# Reading a minibinder's interface, one swap at a time

The target is a helix-turn-helix domain-containing protein from Erysipelotrichales, and the sequence shown may be just one domain of it. The site lies in its C-terminal half, on several helices and a connecting loop.

Target sequence: MAKHLTDAKKKKIIADYVGCGNYSEVARKNKVSKDTVRRLCNRTDILQKAQEKKEQNTKDMLEYLDNKKQDAMEFIDMALASMMEPEKLKKSSVQALATSIGIIIDKFTPTVQTDQSLEKLDKVLEKIGGVI

Starting binder, a helical minibinder of 82 residues: SEELIEAIAEFLEKIKELLKELVLAGGNKEEQSEKIEEIADIIEEEFEELMEKATNEEQKELVKVVVILAIKVTKVVYRLLN

Plausible as they may seem, all structures and binding effects here are computed, not measured. Each step makes a swap in the incumbent, the best binder so far, and is judged against it.

## Step 1: L69N

Q: The starting binder has no reliable pose, so the contacts of L69, in its third helix, are unknown. What does L69N do?

A: The design ranks higher and becomes the incumbent. N69 lies against target M83 and I101. A polar side chain may help specify one docking arrangement, but there is no earlier pose to compare.

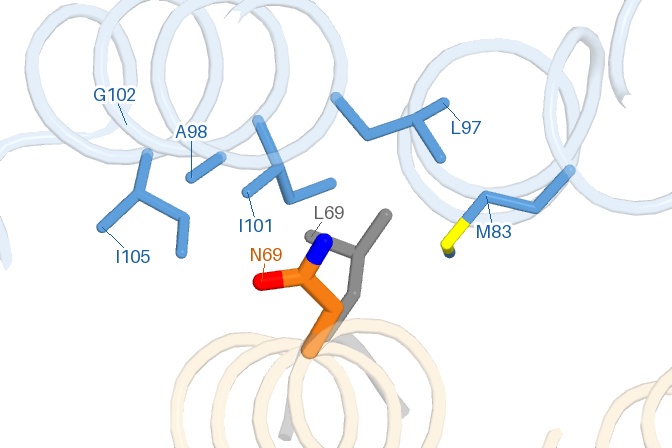
L69N near target M83, L97 and I101, with the old side chain gray, the new one orange and target residues blue. Throughout, dashed lines are the polar contacts of just the one model drawn; the description keeps to bonds found in a majority of the models.

## Step 2: V76T

Q: Binder V76, in helix 3, rests on target F75 and I105. How does the similarly shaped but more polar V76T fare?

A: It ranks far higher and is carried forward. T76 keeps those contacts and adds target T109, which binder L80 now touches too. Binder N69 gains a hydrogen bond to the backbone of target L97, while binder I71 leaves target L121. Threonine probably suits this border between nonpolar and polar surface, offering both a methyl and a hydroxyl.

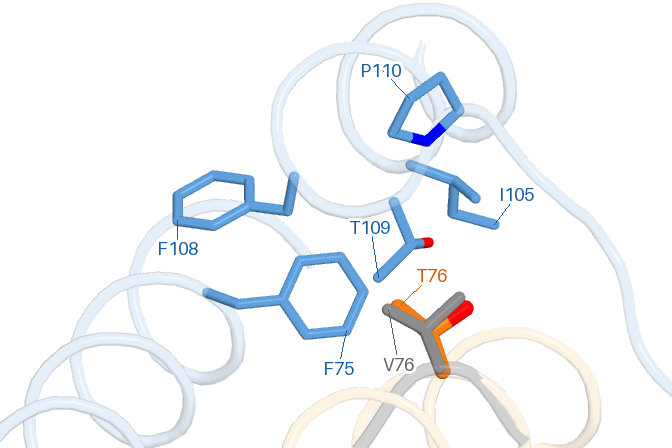
V76T beside target F75, I105 and T109.

## Step 3: V73E

Q: In helix 3, binder V73 nestles against target F75, L80 and I101. What follows from V73E?

A: The swap is computed to be strongly unfavorable. No reliable pose remains, probably because burying a carboxylate among hydrophobic side chains costs too much.

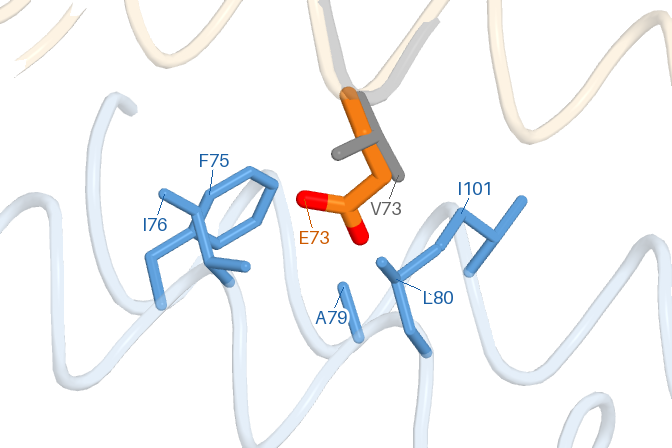
V73E laid onto the earlier design's pose, near target F75, L80 and I101.

## Step 4: V73I

Q: With binder V73 still on target F75, L80 and I101, what about V73I?

A: The ranking hardly moves, so valine stays. I73 keeps these partners and also reaches target A79. The patch seems to need a nonpolar residue without rewarding extra size.

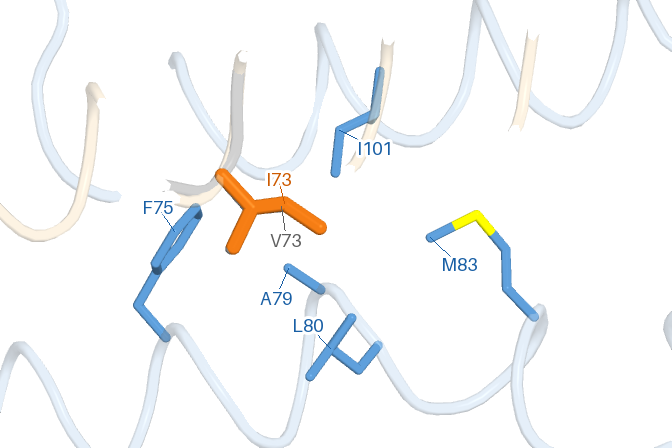
V73I among target F75, A79, L80 and I101.

## Step 5: I36L

Q: Binder I36, in helix 2, touches target L121. Does I36L change anything?

A: It ranks about level and is not adopted. L36 meets target S117 and L118 instead, and binder K72 loses target I105. The two isomers apparently serve equally well.

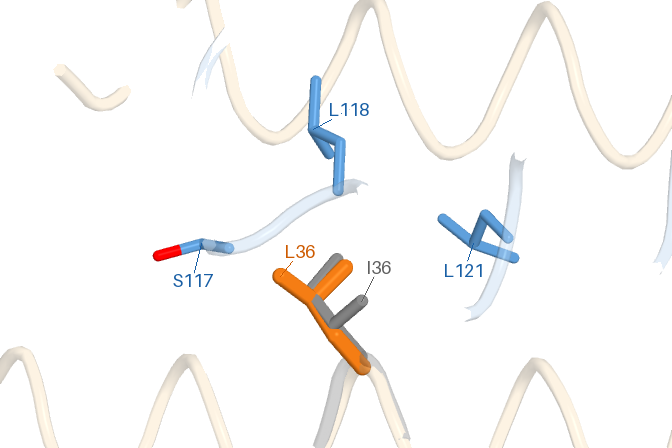
I36L near target S117, L118 and L121.

## Step 6: F47W

Q: Also in helix 2, binder F47 leans on target I128. What comes of F47W?

A: The swap is computed to be neutral. W47 retains target I128, and binder L81 picks up target K69. The larger ring finds no new partner, which may explain the tie.

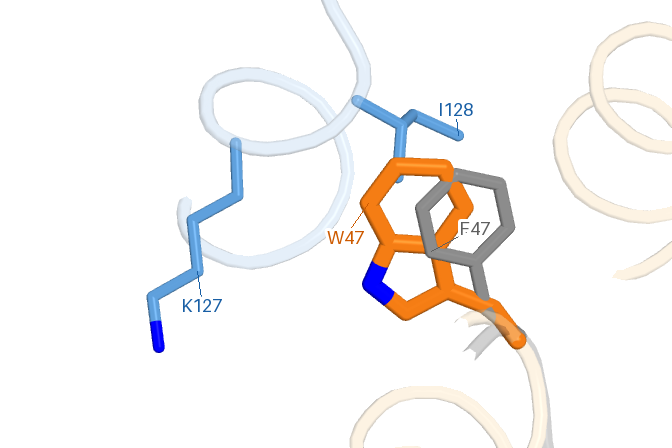
F47W beside target K127 and I128.

## Step 7: V23M

Q: Binder V23, in helix 1, fits against target K69, A72 and M73. How does V23M compare?

A: It ranks far lower. M23 loses target K69. Elsewhere, binder I71 regains target L121, but binder T76 leaves target I105, and hydrogen bonds vanish between binder Y78 and target S117 and between binder R79 and the target Q113 backbone. The longer side chain may lever the binder out of position.

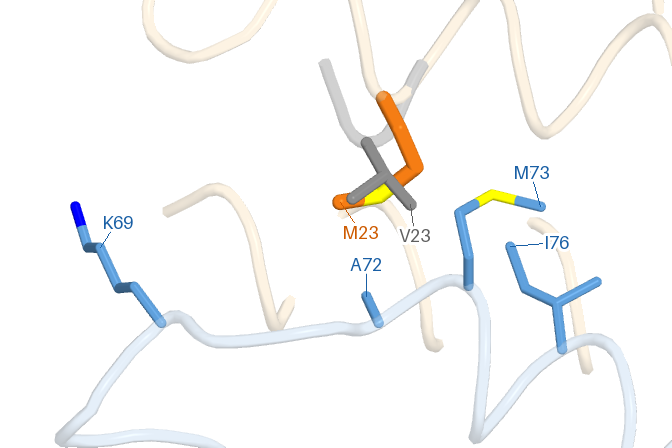
V23M against target K69, A72 and M73.

## Step 8: N82L

Q: N82, at the binder's C-terminal tip, only grazes target K68. What is the effect of N82L?

A: There is no appreciable change in rank. L82 hydrogen-bonds to target K68 through its own backbone, an interaction that needs no particular side chain.

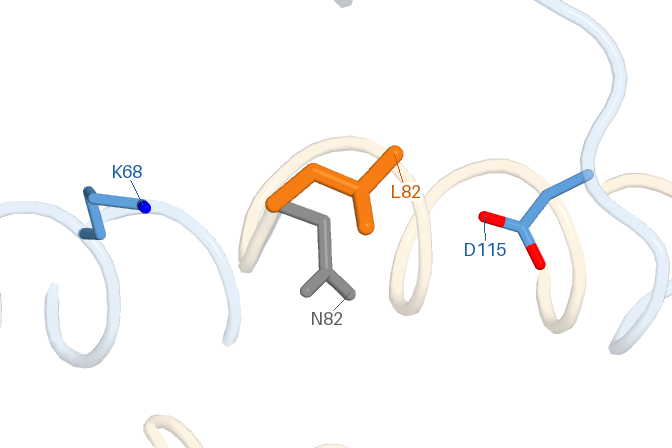
N82L near target K68 and D115.

## Step 9: I8Y

Q: Binder I8, in helix 1, contacts target L89. Where does I8Y land?

A: Lower than the incumbent. Y8 keeps target L89 and hydrogen-bonds to the target M83 backbone, and new contacts appear elsewhere, including binder L62 on target V94. However, binder E2 loses its salt bridge to target K90, and binder I5 leaves target P86 and K90. The bulky ring may displace the start of the helix.

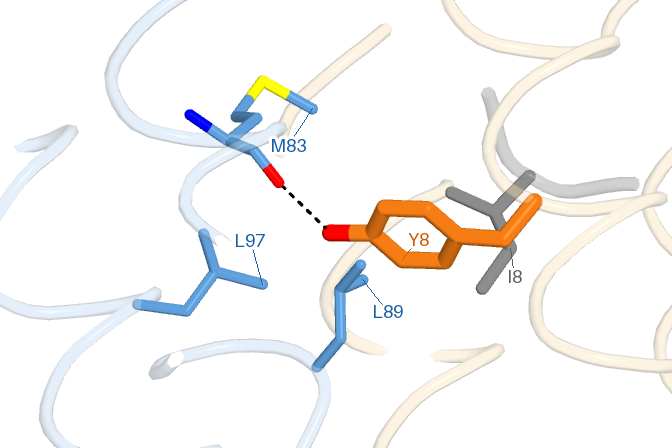
I8Y near target M83, L89 and L97.

## Step 10: L12W

Q: A turn further along, binder L12 sits on target M83 and M84. How does L12W do?

A: It ranks much the same, and leucine stays. W12 adds target L80, but the salt bridge from binder K16 to target D77 goes, as do the contacts of binder V66 with target M83 and binder V73 with target L80. Gains and losses plausibly cancel.

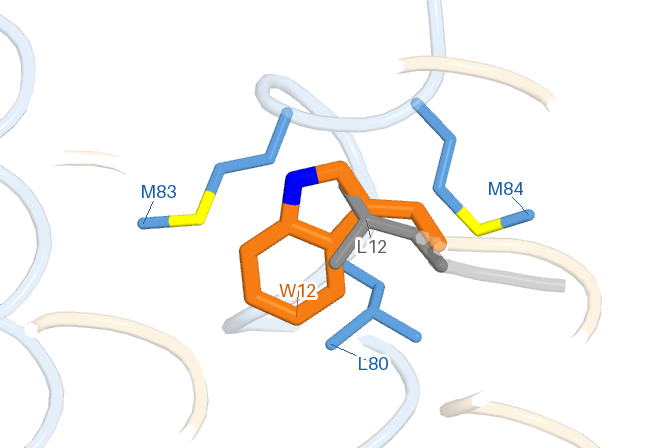
L12W against target L80, M83 and M84.

## Step 11: E13K

Q: Binder E13, in helix 1, lies against target M84. What does the charge reversal E13K bring?

A: Essentially a tie. K13 only brushes target M84. Neither residue forms a salt bridge with the target, so charge probably matters little here.

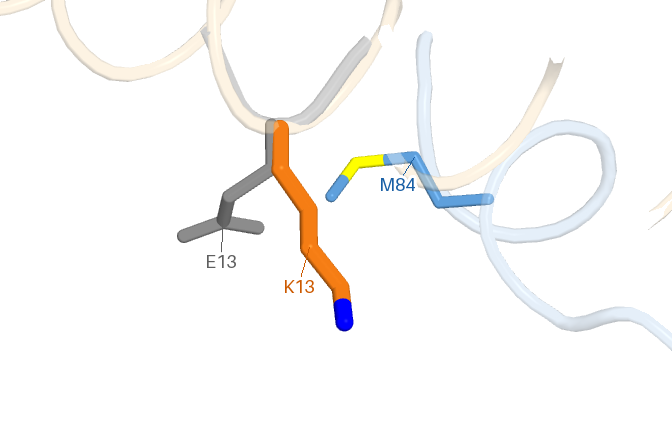
E13K beside target M84.

## Step 12: S33A

Q: In helix 2, binder S33 makes only glancing contact with target S117. What happens with S33A?

A: The computed effect is negligible. A33 is equally peripheral, though binder T76 loses target I105. The serine hydroxyl appears dispensable.

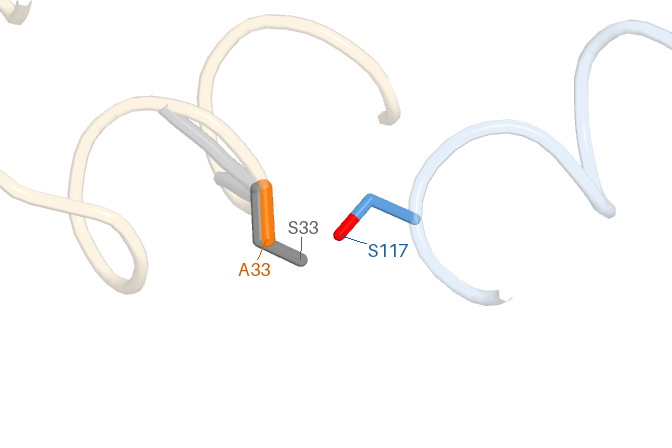
S33A near target S117.

## Step 13: R79Q

Q: Binder R79, late in helix 3, hydrogen-bonds to the backbone of target Q113. How is R79Q judged?

A: It is computed to be favorable and gives a new incumbent. Q79 trades the hydrogen bond for packing on target T111. Binder T76 and L80 both gain target P110, and binder I36 gains target S117, while binder L80 leaves target T109 and binder K72 leaves target I105. The shorter, neutral side chain may let the target's loop settle against the helix.

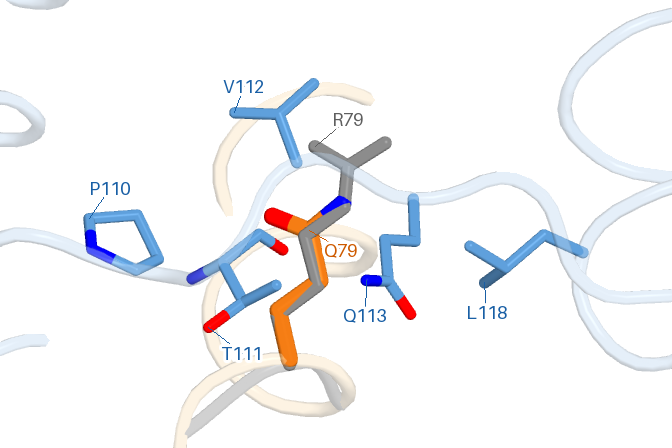
R79Q beside target P110, T111 and Q113.

## Step 14: V65P

Q: Binder V65, within helix 3, is seated on target V94, L97 and A98. What results from V65P?

A: The design ranks far lower. P65 retains only target V94, binder N69 loses its hydrogen bond to the target L97 backbone, and binder I36 leaves target S117. Proline lacks a backbone NH and probably distorts the helix.

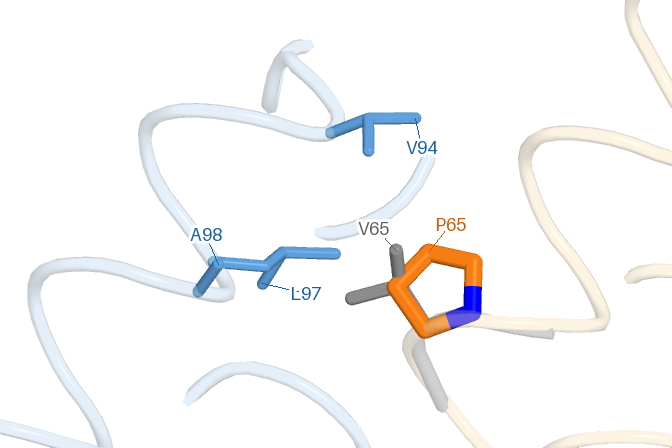
V65P near target V94, L97 and A98.

## Step 15: E2A

Q: Near the start of helix 1, binder E2 forms a salt bridge with target K90. What does E2A do?

A: The rank is about unchanged, and glutamate stays. A2 has no lasting target contact, so the bridge seems to be worth little. Its loss alone is therefore unlikely to explain the I8Y result.

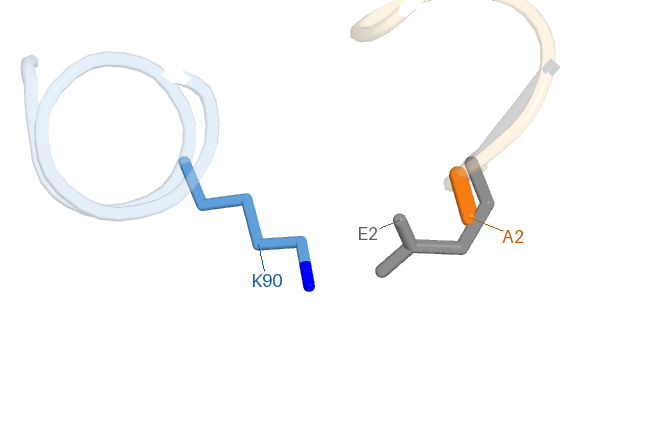
E2A near target K90.

## Step 16: E61I

Q: Binder E61, early in helix 3, scarcely reaches target V94. How does E61I turn out?

A: It is computed to be unfavorable. I61 does pack on target V94, but helix 1 rearranges its contacts. Binder K20 replaces binder K16 in the salt bridge to target D77, and binder I5 leaves target P86 and K90, as it did with I8Y. The local contacts do not explain this distant shift.

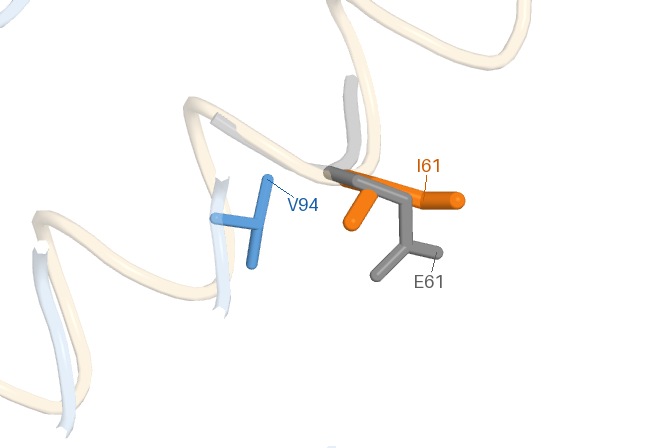
E61I beside target V94.

## Step 17: L80A

Q: At the end of helix 3, binder L80 touches target F75, F108 and P110. What is the verdict on L80A?

A: It ranks lower. A80 keeps target F108 but loses F75 and P110. Its backbone takes over the hydrogen bond to target K68 from binder L81, and binder Q79 leaves target T111. Alanine is probably too small to fill this hydrophobic corner.

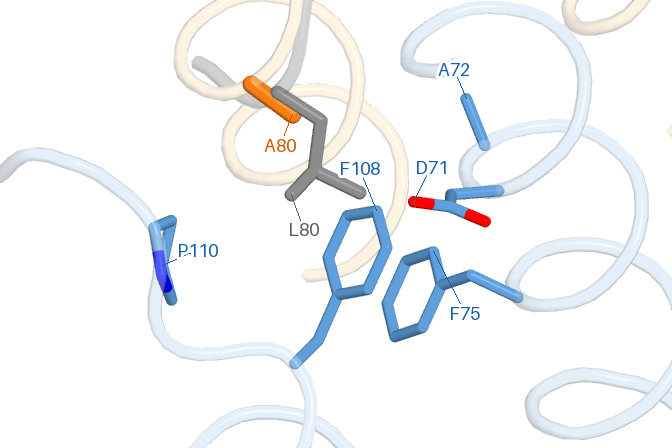
L80A near target F75, F108 and P110.

## The overall best design

The last incumbent carries L69N+V76T+R79Q. It ranks far higher than the start, and its predicted interface is confident.

Final sequence: SEELIEAIAEFLEKIKELLKELVLAGGNKEEQSEKIEEIADIIEEEFEELMEKATNEEQKELVKVVVINAIKVTKTVYQLLN

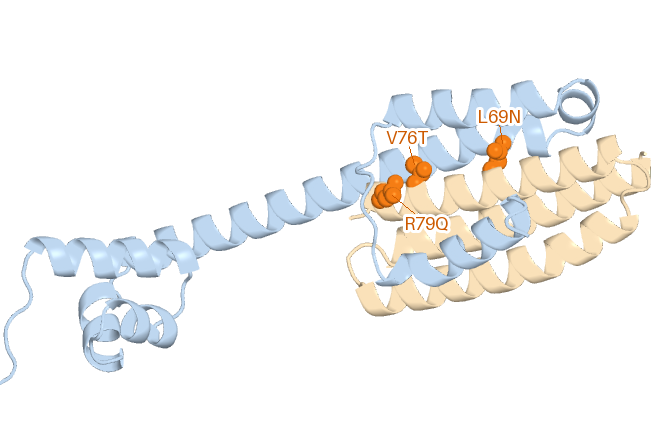
The final complex, with the target pale blue, the binder pale orange and the side chains that differ from the start as orange spheres.

## What this target wants

The predictions favor an interface centered on an unbroken binder helix 3 with well-fitted nonpolar residues: V65 on target V94, L97 and A98; valine or isoleucine at 73 on target F75, L80 and I101; and L80 on target F75, F108 and P110. Among these they favor neutral polar side chains: N69 bonding to the target L97 backbone, with T76 and Q79 by the target loop at P110 and T111.

On the flanks, the models favor compact binder V23 against target K69, A72 and M73, and binder I8 against target L89. Helix 2 covers the target's last helix, with either hydrophobic residue tried at binder positions 36 and 47 tolerated. Binder positions 2, 12, 13, 33 and 82 also accept the swaps tried without gaining from them.

The predictions argue against a charge at binder position 73, proline at 65, extra bulk at 8 or 23, isoleucine at 61 and alanine at 80. A new contact is expected to help only if the rest of the interface stays well seated.